Nanobody design against NrdC

The target is NrdC, with this sequence: MSKSPGGTVIYTRTGCPYCTKIKEVYNMNGWTFTEYQLNVQYTRAQFKQEFGPNATFPQVVINGQKMGGCTETVKYLRESKLL

The starting nanobody, numbered sequentially rather than by an antibody scheme: QVQLVEYGGGSVQAGGYLRLSCVASGSISSFNFMGWYRQAPGKERELVASILSDGGTYYADSVKGRFTISRDNAKNTVYLQMNSLKPEDTAVYYCAANRGLALGREYWGQGTQVTVSS

In silico complex, binder last:
């Protein structure tokens, strides 16, 4: 079990392969996260306001810091020696 | 600071109904999300129903067709109409709300007990 990256929120939508991939990374490492799903906890309008009009899914926030999508988050985790 | 207070909990027989209310200390039109969670003894808290600022609603499969969420912005109140209640609906019901997507902007009520007897 590796050291946790901290408080993580993952913003997802239905039918999102990269959303599945980043959740799998967390699950395989035993790390917890909060998932907010489009149209369950937030609207697309809120998503665009928070992350920008061209933002894609997922968006990952760790300890209040926006990481970007799946690729950007994995890069951060590796650079931080958590992966 | 916003306060949420739940009303309407109680004990009913299976097949009965209850209506929960969640009264906010401020305007609910400023919340992008309002929802009802429940937690039964020994279980994790689960989202039961939500209503979003665009009017979209969500229901957990276990309550679909039996529960209805609605809001009244003039009364700063969100409702959960619970029909055809079952013993497995027994839980503490919590109202929750947020104004945005950032962590730490969630508001929670203290909860109200719902008990459904067979």
């Amino acid at each position: 079990m590796s050291k946790s990256p901290g408080g993580t929120v993952i913003y997802t939508r239905t039918g999102c392969p990269y959303c599945t991939k980043i959740k799998e990374v967390y699950n395989m490492n035993g790390w917890t996260f909060t998932e907010y799903q489009l149209n369950v906890q937030y609207t697309r309008a809120q998503f665009k306001q928070e992350f920008g009009p061209n933002a894609t899914f997922p968006q990952v926030v760790i300890n209040g810091q926006k990481m970007g999508g799946c690729t950007e988050t994995v890069k951060y985790l590796r650079e931080s020696k958590l992966l | 600071q916003v306060q949420l207070v739940e009303y309407g909990g109680g004990s009913v027989q299976a097949g009965g109904y209850l209506r929960l209310s969640c009264v906010a200390s401020g305007s609910i039109s400023s919340f992008n999300f309002m929802g009802w969670y429940r937690q039964a003894p020994g279980k994790e808290r689960e989202l039961v129903a939500s209503i979003l600022s665009d009017g979209g609603t969500y229901y957990a499969d276990s309550v679909k067709g039996r529960f209805t969420i609605s809001r009244d912005n003039a009364k700063n109140t969100v409702y959960l109409q619970m029909n055809s209640l079952k013993p497995e609906d027994t839980a503490v019901y919590y109202c929750a709300a947020n104004r945005g997507l950032a962590l730490g902007r969630e508001y929670w009520g203290q909860g109200t007990q719902v008990t459904v007897s067979s």

All structures and binding effects described here are computed, and none has been measured.

The first mutant pairs L52K with E106V. The binder's Leu52, in CDR2, lies along the target loop from Asn39 to Thr43, and its Glu106, in CDR3, hydrogen-bonds to target Tyr36. On this prediction, the pair would make binding far weaker than in the starting design, which stays the incumbent. The mutant has no reliable placement on the target. Burying a charge and removing a hydrogen bond could each be costly, but their effects cannot be separated.

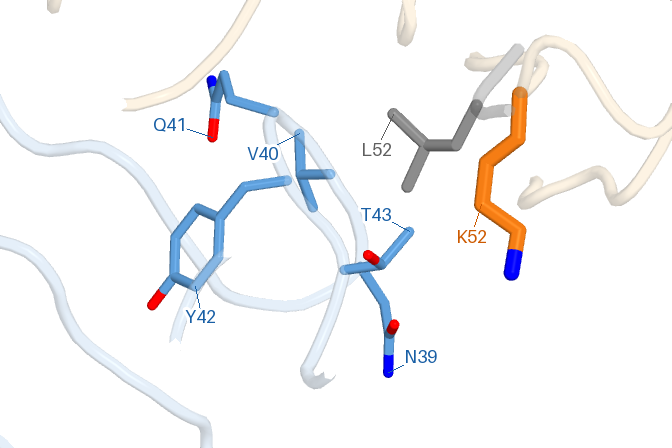
L52K beside target residues Asn39 to Thr43, with the old side chain in gray, the new one in orange and the target's residues in blue. The close-ups each come from a single predicted structure, whose polar contacts are dashed; the text follows the consensus of the predictions, so the two can differ.

S50T changes a CDR2 serine that hydrogen-bonds to the backbone of target Val40. The mutant is predicted to be tighter and becomes the incumbent. Threonine keeps the bond, and its extra methyl may steady the hydroxyl. Nearby contacts shift too: binder Phe33 and Asn98 meet target Tyr36, and binder Ala102 reaches target Lys66, while Leu52 loses touch with Val40.

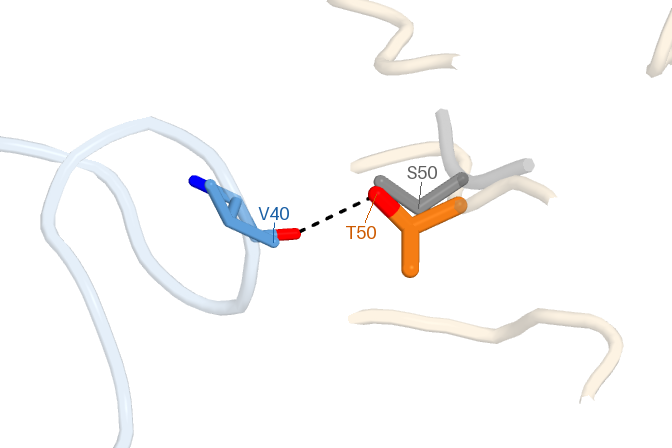
S50T with target Val40.

N98V and L103R come together in CDR3, where Asn98 rests against target Tyr36 and Leu103 only grazes target Glu50 and Gly64. The modelled mutant engages the target more strongly than the incumbent, so both swaps are carried forward. Val98 just brushes Tyr36, Arg103 just brushes Gly64, and binder Phe33 loses its Tyr36 contact. These contacts do not explain the gain, and neither swap can be credited alone.

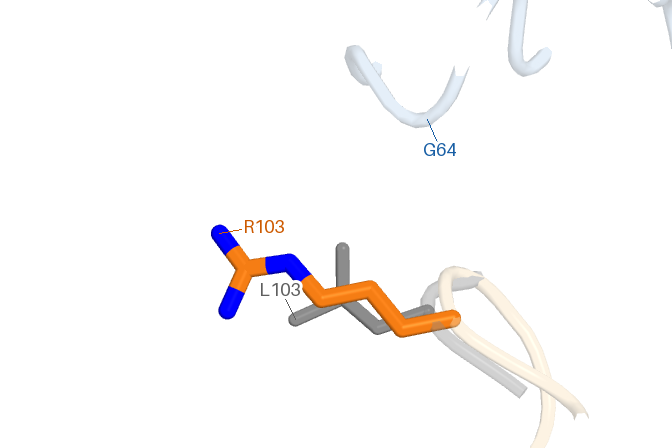
L103R with target Gly64.

N32H replaces a CDR1 asparagine that sits against target Gln46. The predicted change in binding is a decrease, and Asn32 stays. Histidine still touches Gln46, and binder Phe33 regains Tyr36, so no lost contact accounts for the result. The ring may fit this spot less well than the smaller amide.

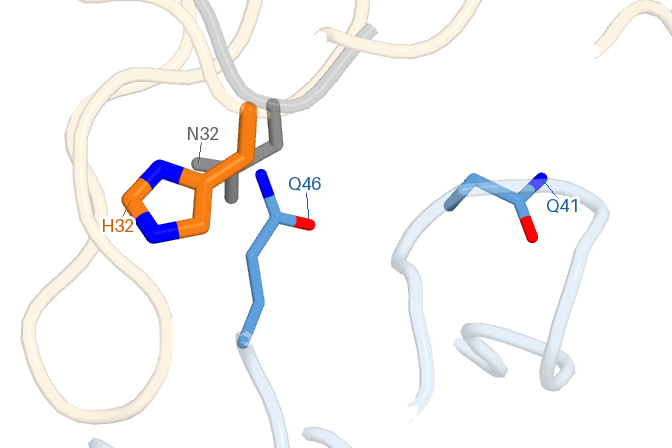
N32H with target Gln41 and Gln46.

E106F replaces the binder glutamate that hydrogen-bonds to Tyr36, on a target strand. Compared with the incumbent, it is predicted to reduce affinity sharply. Phenylalanine lies against the tyrosine but cannot accept a hydrogen bond from its hydroxyl. Contact between the rings appears to be a poor substitute for what the carboxylate provides.

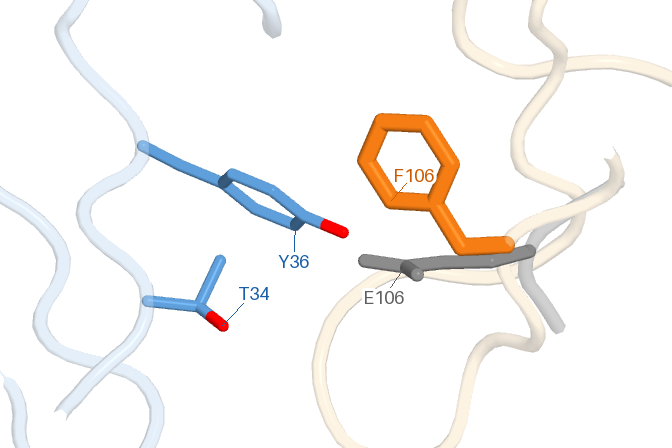
E106F with target Thr34 and Tyr36.

E106Y puts tyrosine in place of the same glutamate, the partner of target Tyr36. This too would make binding far weaker, as predicted. The new ring touches Tyr36 without forming a hydrogen bond, despite having a hydroxyl. That group sits at the end of a long, rigid side chain and probably cannot reach a useful position.

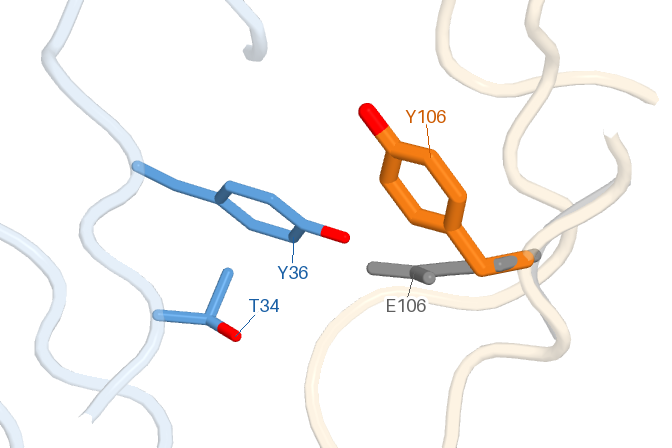
E106Y with target Thr34 and Tyr36.

L101D changes a CDR3 leucine whose side chain nestles among target Tyr11, Tyr42, Gln46 and Glu50, and whose backbone hydrogen-bonds to Tyr11. The mutant is expected to be much looser than the incumbent, and no dependable bound arrangement emerges. Aspartate would likely bring a poorly solvated charge between the tyrosines, close to the negative Glu50.

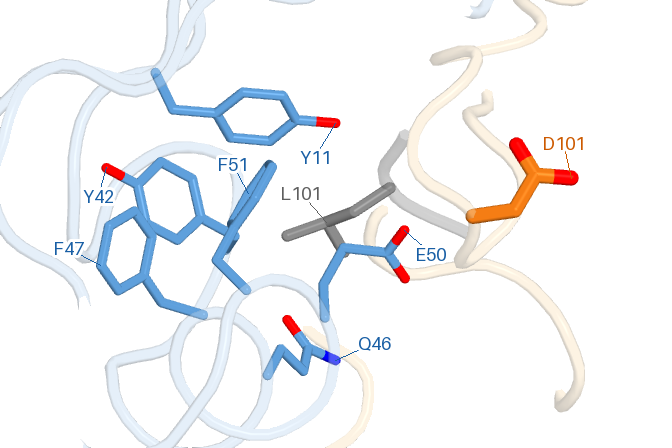
L101D with target Tyr11, Tyr42, Gln46, Phe47, Glu50 and Phe51.

E106H offers histidine in place of the glutamate bonded to target Tyr36. In the model, this mutant engages the target less strongly than the incumbent, though the loss is smaller than with phenylalanine or tyrosine. Histidine both hydrogen-bonds to Tyr36 and leans on it, and binder Phe33 and Val98 also gain contact there. The bond alone is apparently not enough, so glutamate's charge or shape may matter as well.

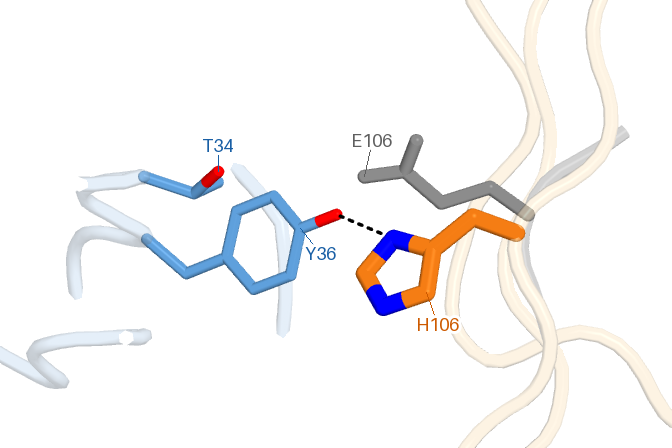
E106H with target Thr34 and Tyr36.

A102E changes a CDR3 alanine that touches target Glu50, Phe51 and Lys66. The computed effect is a large decrease in binding. The new glutamate stays against Glu50 and Lys66 and makes a backbone hydrogen bond to Glu50, but it loses Phe51 and brings its negative charge close to that of Glu50. Repulsion probably outweighs any benefit from the neighboring lysine.

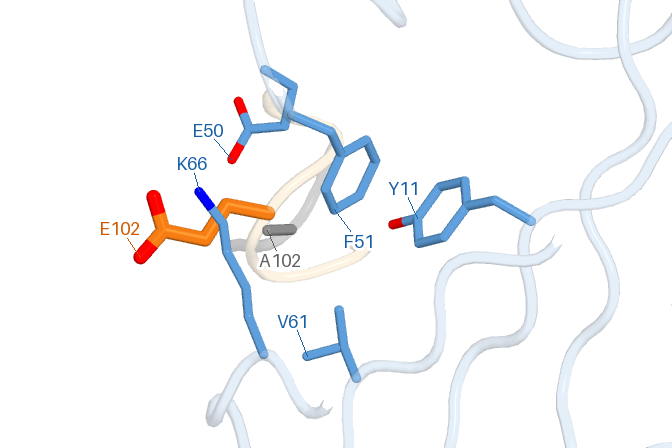
A102E with target Tyr11, Glu50, Phe51, Val61 and Lys66.

L101P replaces the binder leucine held among target Tyr11, Tyr42, Gln46 and Glu50. It is predicted to reduce affinity relative to the incumbent. Proline still touches Tyr11 and Glu50 but loses the other two, and binder Ala102 comes away from Glu50. The backbone hydrogen bond to Tyr11 also disappears. Proline has a short reach, no backbone NH and a restricted conformation, any of which could contribute.

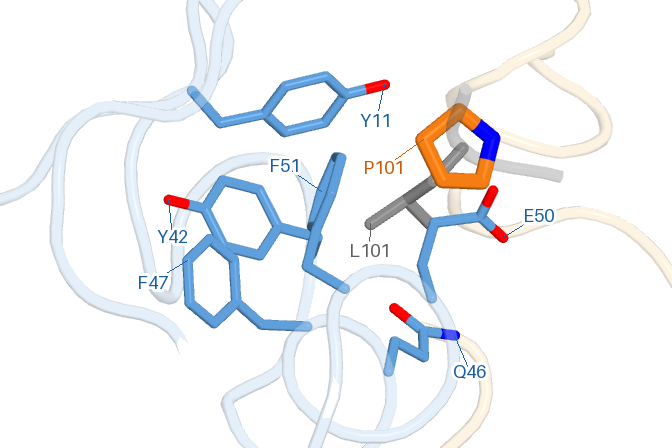
L101P with target Tyr11, Tyr42, Gln46, Phe47, Glu50 and Phe51.

L52S is combined with E106Y. Binder Leu52 covers target Asn39, Gln41, Tyr42 and Thr43, while Glu106 bonds to target Tyr36. On this prediction, the pair would make binding far weaker, and the model cannot place the mutant with confidence. Serine would cover less of the loop, but E106Y already carries a large predicted penalty alone, so the cost of L52S remains uncertain.

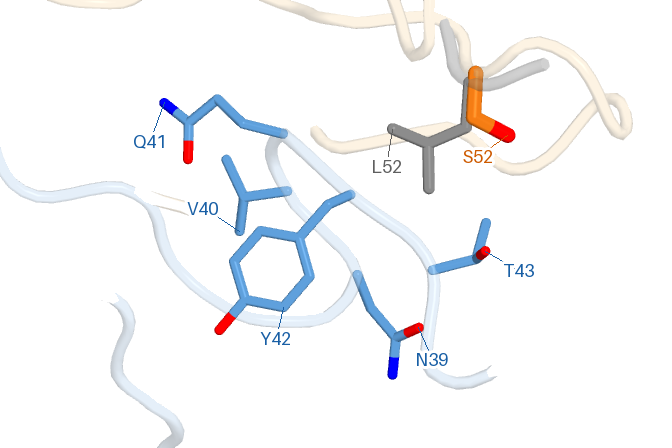
L52S, laid onto the earlier design's pose, with target residues Asn39 to Thr43.

T50S returns to serine at the binder position that hydrogen-bonds to the backbone of target Val40. The mutant is predicted to be much looser than the incumbent. Serine makes the same bond, so the contacts do not explain the drop. Still, the comparison favors threonine in both directions, which suggests that its methyl helps by filling space or restricting the side chain's rotation.

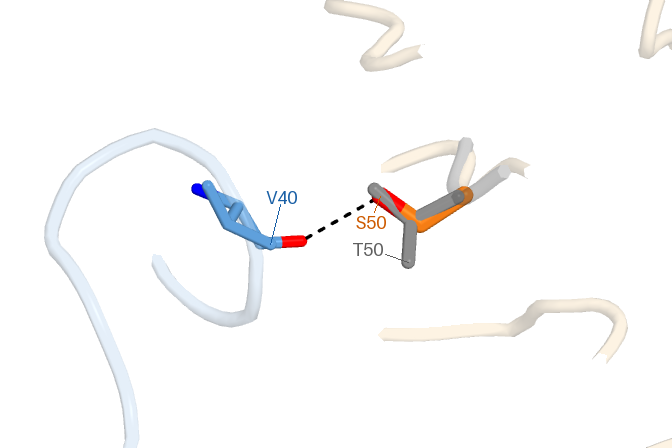
T50S with target Val40.

F33M and T50D are made together. Binder Phe33, in CDR1, rests on target Gln41, and Thr50 bonds to the Val40 backbone. The mutant is expected to engage the target far less strongly than the incumbent, and it has no trustworthy docked position. Methionine gives up a flat ring, and aspartate trades a hydroxyl for a charge beside the target backbone. Either could be responsible.

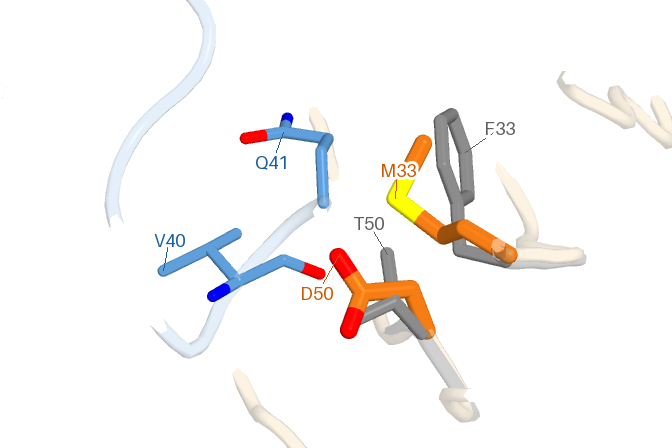
F33M and T50D, laid onto the earlier design's pose, with target Val40 and Gln41.

Y58V accompanies L101I. Binder Tyr58, in CDR2, lies against target Val40, and Leu101 sits among target Tyr11, Tyr42, Gln46 and Glu50. The predicted change is a large decrease in binding, with no convincing complex. Valine may be too short to reach Val40, and isoleucine's branch near the backbone may crowd its site, but this mutant does not isolate either effect.

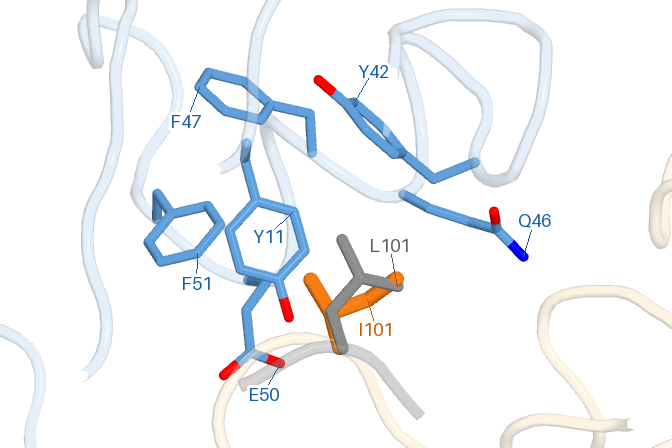
L101I with target Tyr11, Tyr42, Gln46, Phe47, Glu50 and Phe51.

A102F enlarges the binder alanine next to target Glu50, Phe51 and Lys66. Compared with the incumbent, it is predicted to reduce affinity. Phenylalanine keeps all those neighbors and adds target Val61, yet the broader contact does not help. Together with the glutamate result, this suggests a site with little room, where a large side chain displaces or strains CDR3.

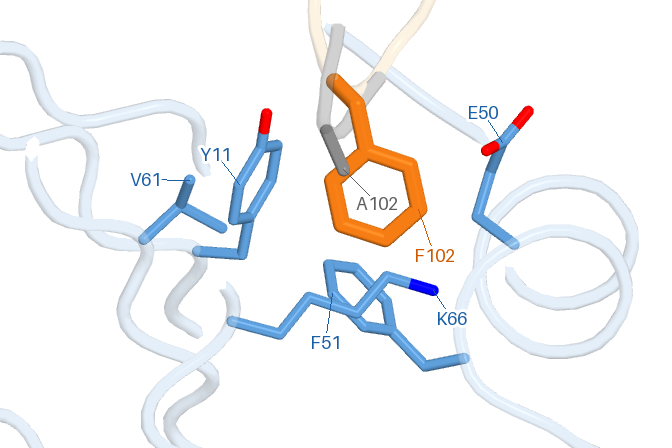
A102F with target Tyr11, Glu50, Phe51, Val61 and Lys66.

L101A trims the binder leucine that contacts target Tyr11, Tyr42, Gln46 and Glu50. According to the prediction, it would make binding weaker. Alanine keeps the backbone hydrogen bond to Tyr11, but its side chain rests only against Glu50. Since the bond survives, the loss probably comes from leaving the space beside the tyrosines unfilled.

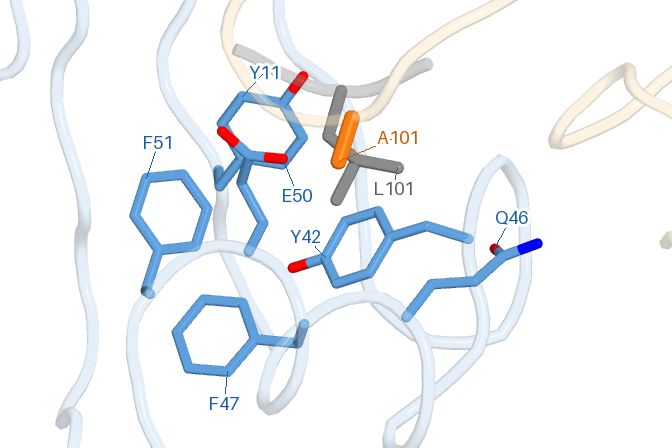
L101A with target Tyr11, Tyr42, Gln46, Phe47, Glu50 and Phe51.

L101M puts methionine in place of that leucine, again among target Tyr11, Tyr42, Gln46 and Glu50. The mutant is predicted to be tighter and becomes the incumbent. Methionine keeps these contacts and the backbone bond to Tyr11. Elsewhere, binder Thr50, Val98 and Ala102 settle against target Val40, Tyr36 and Val61, respectively. A flexible, unbranched hydrophobic chain may fill the site while letting the rest of the binder sit closer.

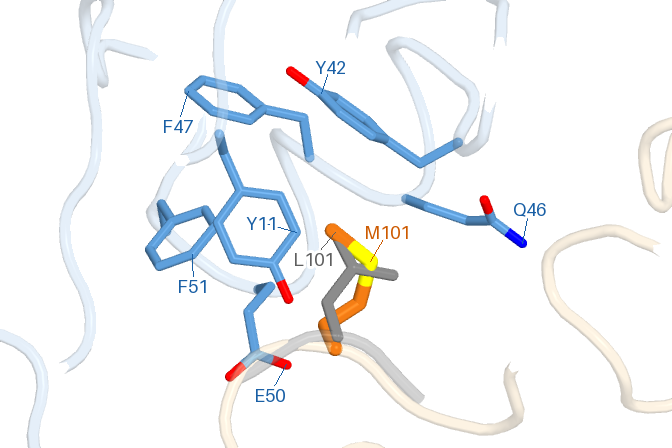
L101M with target Tyr11, Tyr42, Gln46, Phe47, Glu50 and Phe51.

E106M exchanges the binder glutamate bonded to target Tyr36 for methionine. The modelled mutant engages the target less strongly than the incumbent, so Glu106 stays. Methionine touches Tyr36 without a hydrogen bond. The binder also loses a hydrogen bond from framework Tyr37 to target Gln41, along with Thr50's packing against Val40. A flexible chain seems better tolerated here than phenylalanine or tyrosine, but it does not replace the carboxylate.

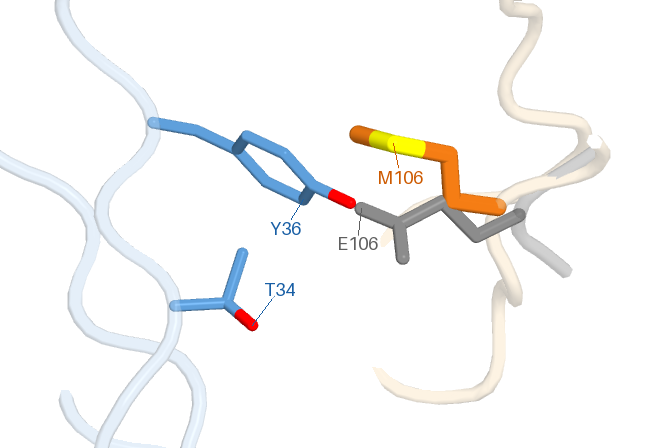
E106M with target Thr34 and Tyr36.

The best design overall carries S50T, N98V, L103R and L101M. It is predicted to bind far better than the starting nanobody, with moderate confidence in the modelled interface.

Its sequence is: QVQLVEYGGGSVQAGGYLRLSCVASGSISSFNFMGWYRQAPGKERELVATILSDGGTYYADSVKGRFTISRDNAKNTVYLQMNSLKPEDTAVYYCAAVRGMARGREYWGQGTQVTVSS

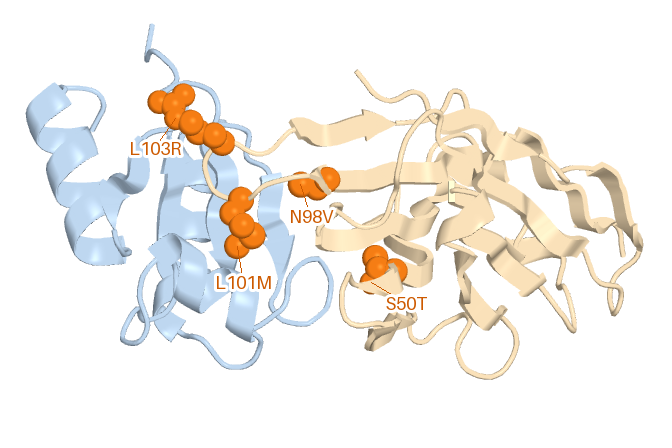
The whole final complex, with the target in pale blue, the binder in pale orange and the side chains that differ from the start as orange spheres.

For NrdC, the predictions favor a long, flexible hydrophobic side chain at binder position 101, preferably methionine, filling the space among target Tyr11, Tyr42, Gln46 and Glu50 while its backbone bonds to Tyr11. They favor a small alanine at 102, glutamate at 106 to hydrogen-bond with target Tyr36, threonine at 50 against the target's Val40 backbone, and asparagine over histidine at 32. Binder Phe33, Leu52 and Tyr58 cover the target loop from Asn39 to Thr43 and look worth keeping, although each is changed only alongside another swap. Val98 and Arg103 are supported only as a pair.

The predictions argue against acidic residues at 101 or 102 near target Glu50, alanine or proline at 101, bulk at 102, serine at 50, and aromatic or hydrophobic replacements for Glu106. Added contact is not enough in itself, since several mutants touch more of the target and are still predicted to bind less well.